# A nanobody against a PepSY domain-containing protein

The starting design is a nanobody (VHH) that sets all three of its CDR loops against a PepSY domain-containing protein from Eubacteriales.

Target sequence: MEEFFKAIEDKIRAAGYQGPLDGEALYDEICDEIEDKENGSYLFLSKKDNGDIFEYKVDVMDEEFNLSYVHITAGDGVFHADFDQ

Starting nanobody: QVQLVETGGGLVQPGGSLRLSCTASGFTFNFANMNWVRQAPGKGLEWLSGIESILNYKYYADSVKGRFTISRDNAKNTLYLQMNSLQPDDTAVYFCAKSRPLKPSGRDLGGLDIWGQGTQVTVSS

Computed backbone of the complex, before any changes:
């Protein structure tokens, strides 16, 4: 389980983002956001304590989801991690 | 109707290889976290491997790590288990199973909600 959340973090690091990351918190946040959603495509914004803005592109089908990307707007740049298969 | 169907079981000699397939229908396969589980004669269920929809991240039980490889083909709604270096102790019925929604794949059998009927693998001289 910890290795999976670290793999999510490593994907975002590979895109160049160097700010705080918590892969488990990111996963839990997405699960919370989609809990009551109908099937469809969604864009969730999460403003972090340091002011960085995480944008999650998520497709929902039958209470499952697919994460398409994480896009981060920070003071030192803009970073895009593609999770599409 | 949600369904998982395993194929590819059979008789193989020790040291041999076998590839199992699991064809899924009735749910969105590429969003699902998928698993392989086996049951040896007279034994309980043993979780072997899982694959996440995110990153196709793969898990293996220590007992099969390095010998078994999980993979998926989302275009064919098919989960695979490549089994190499098979030994008599690998004799079992092999099942594919879908994780409950929003649960990452893992060693917890209670987190698996859809199961196939199983395919028999026998490793014998």
């Amino acid at each position: 389980m910890e290795e999976f959340f670290k793999a999510i973090e490593d994907k975002i690091r590979a895109a160049g983002y160097q700010g705080p990351l918590d892969g488990e918190a990111l996963y839990d946040e997405i699960c919370d956001e989609i809990e009551d959603k109908e099937n469809g495509s969604y864009l969730f914004l999460s403003k972090k304590d340091n002011g960085d803005i995480f944008e999650y592109k998520v497709d929902v089908m039958d209470e499952e989801f697919n994460l398409s990307y994480v896009h981060i707007t920070a003071g030192d740049g803009v970073f895009h991690a593609d999770f599409d298969q | 109707q949600v369904q998982l169907v395993e194929t590819g079981g059979g008789l193989v000699q020790p040291g041999g290889s076998l590839r199992l397939s699991c064809t899924a229908s009735g749910f969105t396969f590429n969003f699902a976290n998928m698993n392989w589980v086996r049951q040896a004669p007279g034994k309980g269920l043993e979780w072997l491997s899982g694959i996440e929809s995110i990153l196709n991240y793969k898990y293996y039980a220590d007992s099969v790590k390095g010998r078994f490889t999980i993979s998926r083909d989302n275009a064919k709604n098919t989960l695979y288990l490549q089994m190499n270096s098979l030994q008599p102790d690998d004799t079992a019925v092999y099942f594919c199973a879908k994780s409950r929604p929003l649960k990452p794949s893992g060693r917890d059998l209670g987190g698996l909600d859809i199961w196939g009927q199983g395919t028999q693998v026998t490793v014998s001289s």

Numbering runs sequentially along each chain and follows no antibody scheme. Residues belong to the nanobody unless marked as the target's.

In CDR1, F31 lies against the target's strands, between D59 and N66. CDR2 places E52, I54, L55, Y57 and Y59 around the target's N-terminal helix, which carries F4, A7 and I8. In CDR3, K98 forms a salt bridge with target E64, while P101, L102 and P104 add packing.

Every structure and outcome here comes from structure prediction, with no binding measured. Each variant is built on and compared with the baseline, the best design so far.

## CDR3 and the target's acidic turn

Problem: What does P101K, which puts a positive charge in CDR3, do?

Solution: Predicted affinity is about the same. P101 rests against target E63 and E64, whereas lysine only grazes target Y27, C31, E64 and F65. No new salt bridge appears despite the nearby acids, and the starting design remains the baseline.

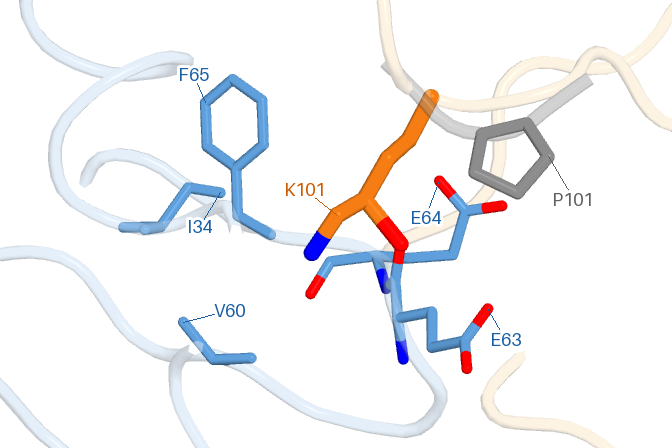
P101K is shown with the old side chain in gray, the new one in orange, and target I34, V60, E63, E64 and F65 in blue. Dashes in these pictures mark polar contacts in a single prediction; the text follows the consensus of the predictions, so the two can differ.

Problem: How does P101R+G106Q, with both changes in CDR3, fare?

Solution: It ranks level with the baseline and is not kept. Arginine retains the contact with target E63 and hydrogen-bonds to the backbone of target I34 and E35. G106 brushes target M1, but glutamine finds no steady partner. The new hydrogen bonds may only repay the cost of shedding water and fixing a flexible side chain.

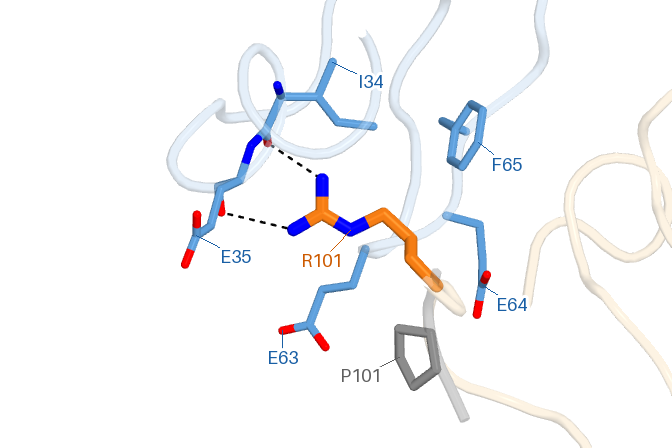
P101R appears with target I34, E35, E63, E64 and F65.

## The N-terminal helix and the strands

Problem: What follows from Y57I+S99H, in CDR2 and CDR3?

Solution: The variant ranks lower. Y57 covers target E3, F4 and A7 and hydrogen-bonds to E3, while isoleucine reaches only F4 and A7. Histidine loses the faint contact of S99 with target E64. Letting go of target E3 is a plausible cause, though neither change is tested alone.

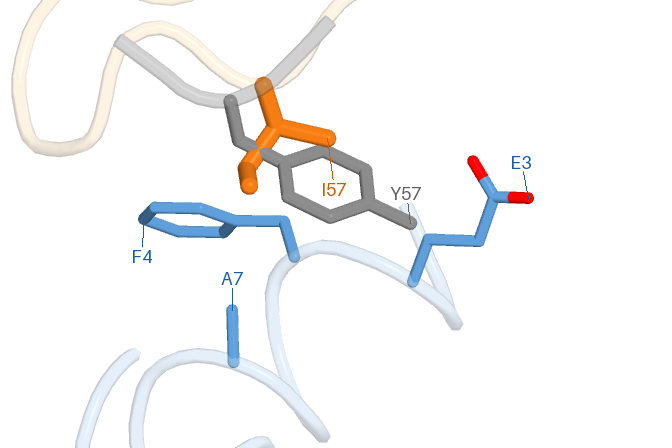
Y57I is drawn beside target E3, F4 and A7.

Problem: What is the effect of P104L+L112F in CDR3?

Solution: Predicted affinity is far lower, and the nanobody cannot be placed reliably. In the baseline, P104 nestles among target M1, F4 and Y27, and L112 has no lasting target contact. Proline's compact ring may both suit those aromatic neighbors and hold the loop's shape, but phenylalanine at 112 could also disturb the loop.

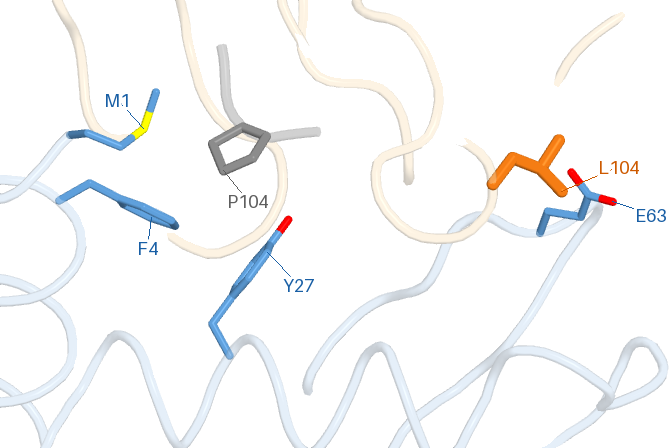
P104L is laid onto the baseline's pose, with target M1, F4, Y27 and E63.

Problem: Where does F31I+Y59V, in CDR1 and CDR2, rank?

Solution: It ranks lower. F31 spans target D59, V60, M61, E64, F65 and N66, and isoleucine misses the first two. Y59 leans on target M1 and F4, neither of which valine holds. Both changes trade a broad ring for a smaller branched group, so either loss of packing could matter.

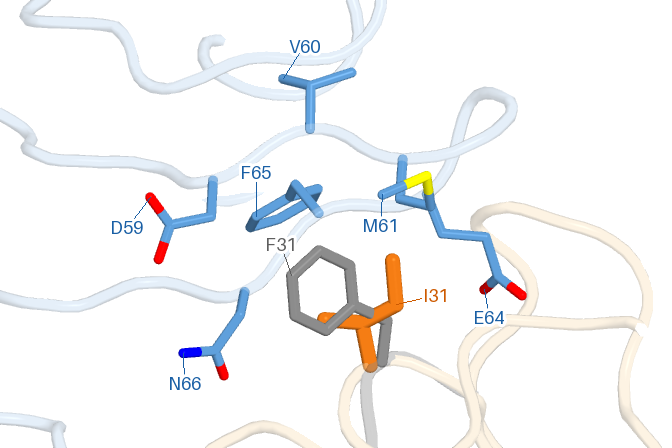
F31I is shown against target D59 to M61 and E64 to N66.

Problem: What happens with F31W+P104W, a tryptophan each in CDR1 and CDR3?

Solution: This pair ranks far lower and yields no trustworthy complex. It replaces both the ring on the target's strands and the proline beside target M1, F4 and Y27. Tryptophan may be too bulky for one site or both, but there are no dependable new contacts to inspect.

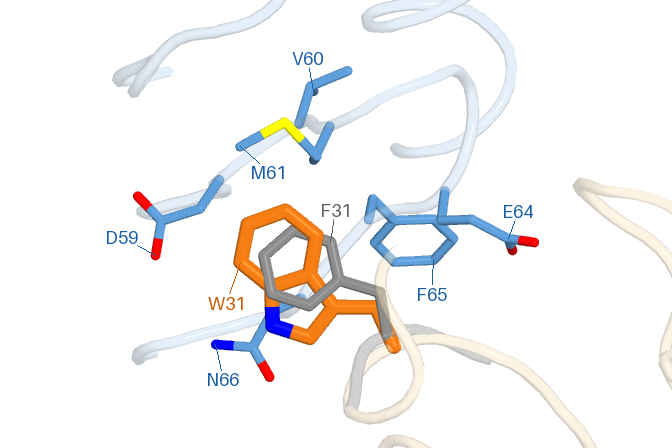
F31W appears with target D59 to M61 and E64 to N66.

## The tips of CDR2 and CDR3

Problem: How does the single CDR2 change N56G affect the design?

Solution: Predicted affinity is far lower, with no settled binding mode. N56 hydrogen-bonds to target Q85, and glycine has no side chain to offer. Glycine also frees the backbone beside I54 and L55, so a loosened loop may explain more than the one missing bond does.

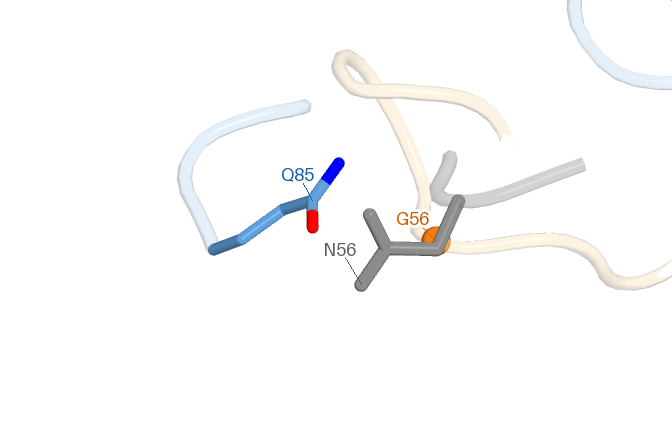
N56G is drawn with target Q85.

Problem: What does a glycine do in CDR3, as S105G?

Solution: The ranking is essentially unchanged, and the baseline stays. S105 only skims target M1, and glycine makes no steady contact. The serine side chain apparently contributes little.

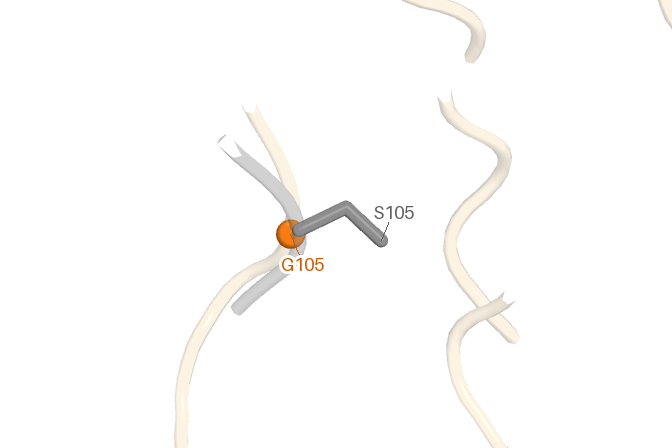
S105G is shown with no target residue near enough to draw.

Problem: How does L55Y, at the tip of CDR2, compare?

Solution: It ranks far lower, and its position on the target is uncertain. L55 fits among target A7, I8, K11 and F83, a largely nonpolar site if lysine's carbon chain is included. This change alone causes the drop, probably because a long, rigid ring with a hydroxyl cannot fit where leucine does.

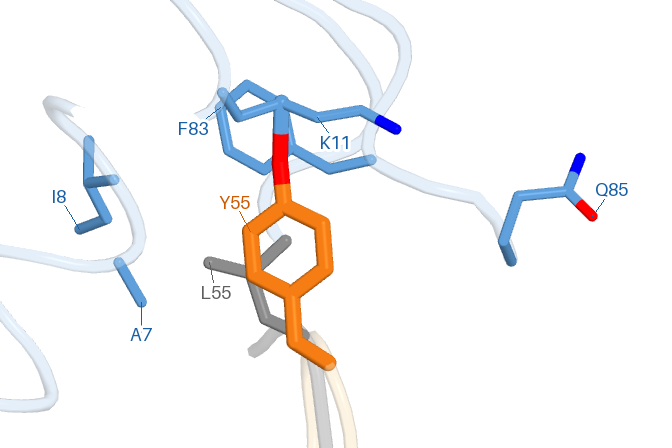
L55Y appears among target A7, I8, K11, F83 and Q85.

Problem: What comes of F31Y+L55G, in CDR1 and CDR2?

Solution: Far lower predicted affinity results, without a reliable structure. Glycine removes the side chain that meets target A7, I8, K11 and F83, while tyrosine adds a hydroxyl to the ring on the target's strands. An emptied site or a buried polar group could each be costly.

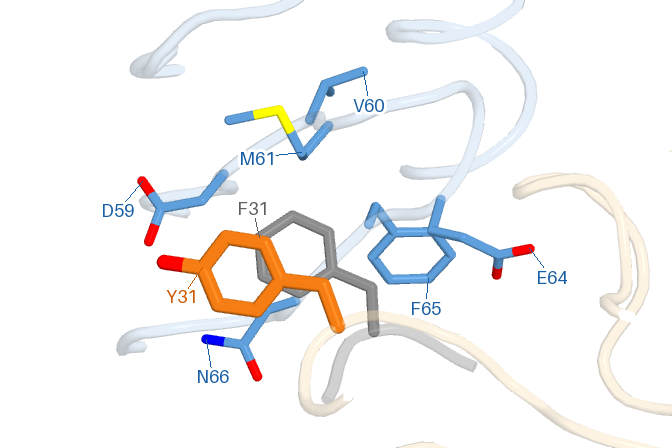
F31Y is drawn beside target D59 to M61 and E64 to N66.

Problem: Where does Y57F+L102G, in CDR2 and CDR3, rank?

Solution: It ranks higher and becomes the baseline. Phenylalanine gives up the hydrogen bond to target E3 but still covers target E3, F4 and A7. L102 presses on target C31, I34 and F65, whereas glycine only brushes target Y27, C31 and E64. Nearby, target F4 trades its contact with I54 for one with L55. The contacts do not explain the gain, and neither change can be credited alone.

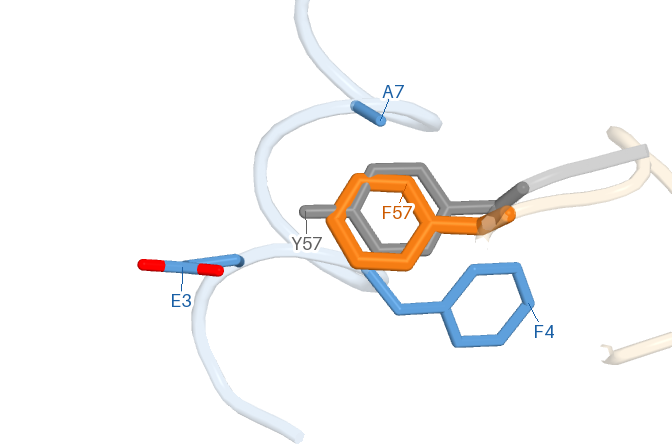
Y57F is shown with target E3, F4 and A7.

Problem: What does L55F+K103H, in CDR2 and CDR3, do to this baseline?

Solution: Predicted affinity is far lower, and no convincing complex forms. In the baseline, L55 meets target F4, A7, I8, K11 and F83, while K103 scarcely reaches target Y27. Given L55Y, a ring at 55 is the likelier cause even without a hydroxyl, although histidine may contribute.

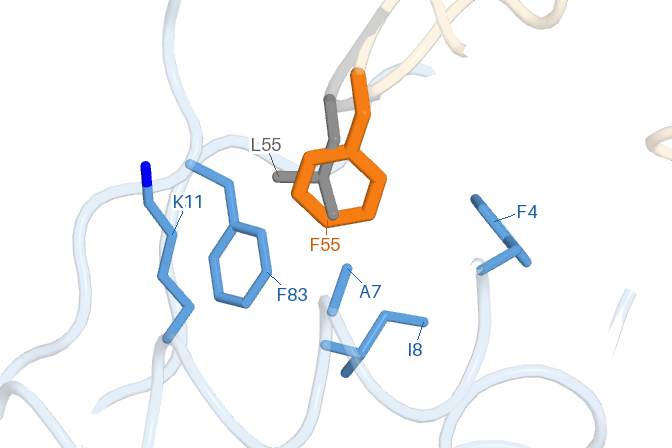
L55F appears among target F4, A7, I8, K11 and F83.

## The strand face and the target's N-terminus

Problem: How does F31R+P101K, adding positive charge to CDR1 and CDR3, fare?

Solution: The variant ranks far lower and has no dependable placement. P101K, beside target E63 and E64, makes little difference in the starting design, so suspicion falls on F31R. Although target D59 and E64 flank F31, its site also includes target M61 and F65 and seems to favor a nonpolar ring over a complementary charge.

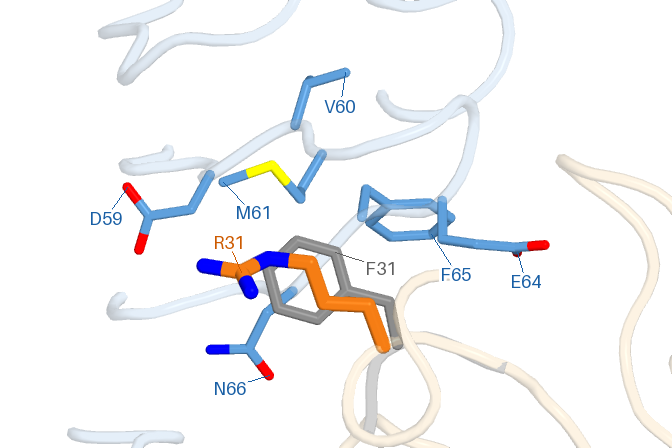
F31R is drawn against target D59 to M61 and E64 to N66.

Problem: What is the effect of E52I in CDR2?

Solution: Predicted affinity is far higher, and the change is carried forward. E52 holds a charged side chain against target F4, while isoleucine packs against both target F4 and M1. Matching this nonpolar patch probably avoids the cost of stripping water from a carboxylate. Around it, I54 regains target F4 as L55 and Y59 lose it, and K103 picks up target F5 and E24.

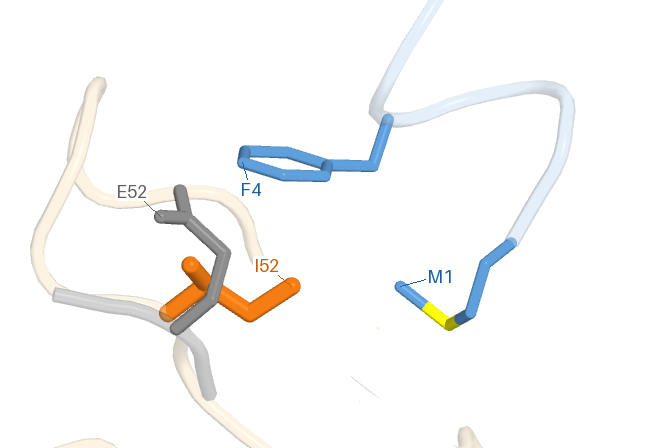
E52I is shown with target M1 and F4.

Problem: How does F57M+S105D, in CDR2 and CDR3, compare?

Solution: It ranks higher, so both changes join the baseline. Methionine keeps target E3 and F4 but releases A7, and aspartate settles against target M1, which serine only grazed. Elsewhere, R107 gains a salt bridge with target E3 and T28 a hydrogen bond to target D62, while I54, P101 and K103 lose some packing. The new polar links may outweigh those losses, though each change's share is unknown.

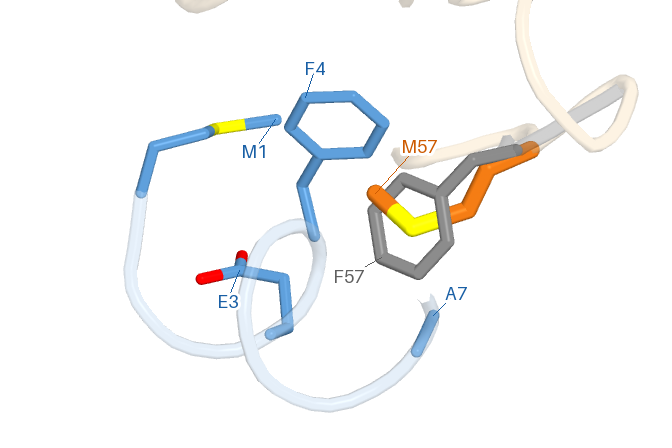
F57M appears beside target M1, E3, F4 and A7.

Problem: What follows from F27H+F31T, both in CDR1?

Solution: Predicted affinity is lower. Histidine hydrogen-bonds to target D62, which F27 hardly touches. Threonine bonds to the backbone of target M61 but loses target D59. N30 and S53 gain hydrogen bonds to target N66, yet T28 loses its bond to target D62 and K98 its salt bridge with target E64. The added bonds apparently do not make up for the lost ring and polar links.

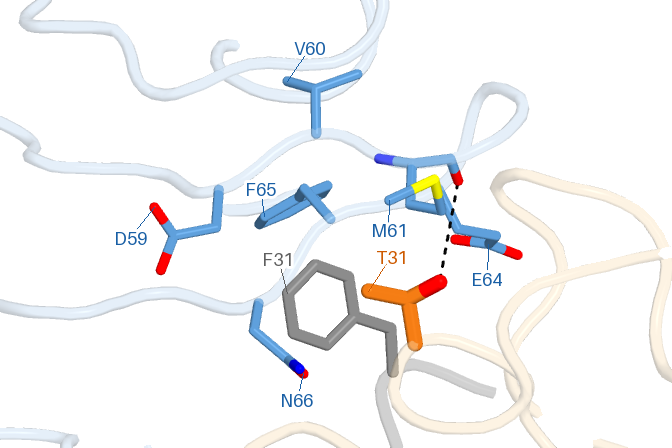
F31T is shown beside target D59 to M61 and E64 to N66.

Problem: What does Y59F, which removes a hydroxyl from CDR2, do?

Solution: The variant ranks lower. Y59 touches only target M1, while phenylalanine reaches target M1, E3 and F4. Other packing is gained too, although I52 loses target M1. The hydroxyl may help position the ring so that I52 can reach its partner, but the contacts give no clear explanation.

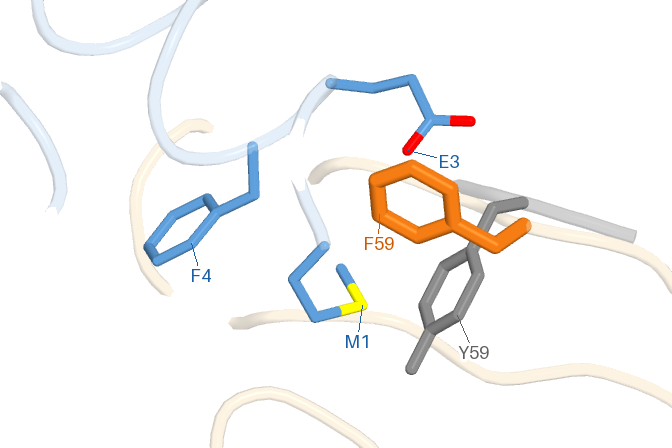
Y59F is drawn with target M1, E3 and F4.

## The whole interface

The best design carries E52I+Y57M+L102G+S105D. It ranks far higher than the start, and its interface is predicted with confidence.

Final nanobody: QVQLVETGGGLVQPGGSLRLSCTASGFTFNFANMNWVRQAPGKGLEWLSGIISILNMKYYADSVKGRFTISRDNAKNTLYLQMNSLQPDDTAVYFCAKSRPGKPDGRDLGGLDIWGQGTQVTVSS

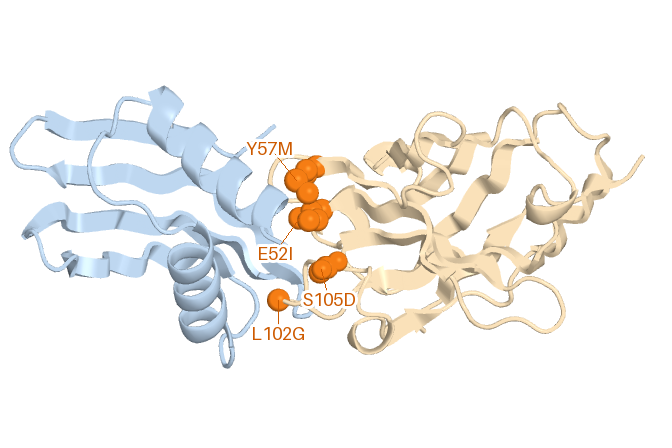
The final complex shows the target in pale blue and the nanobody in pale orange, with side chains that differ from the start as orange spheres.

The predictions favor a binder that covers the target's N-terminus and first helix with well-fitted nonpolar side chains. The clearest case is isoleucine at 52, in place of an acid, against target M1 and F4. Leucine is favored at 55, among target A7, I8, K11 and F83, while I54 and P104 both meet target F4 and Y27. At 57, the higher-ranking designs use phenylalanine or methionine, each of which reaches target E3 and F4.

On the target's strands, the predictions favor phenylalanine at 31. Every replacement ranks lower, though each comes with a second change. Polar links complete the modelled interface: K98 with target E64, R107 with target E3, and T28 with target D62. Asparagine at 56 and tyrosine at 59 are preferred to the alternatives tried, while 101, 102 and 105 leave room for variation.

The predictions argue against aromatic rings at 55, glycine at 55 or 56 and, less certainly, larger residues at 104. Adding positive charge at 101 brings no predicted gain despite the target's nearby acids, and extra contacts or hydrogen bonds do not by themselves make a design rank higher.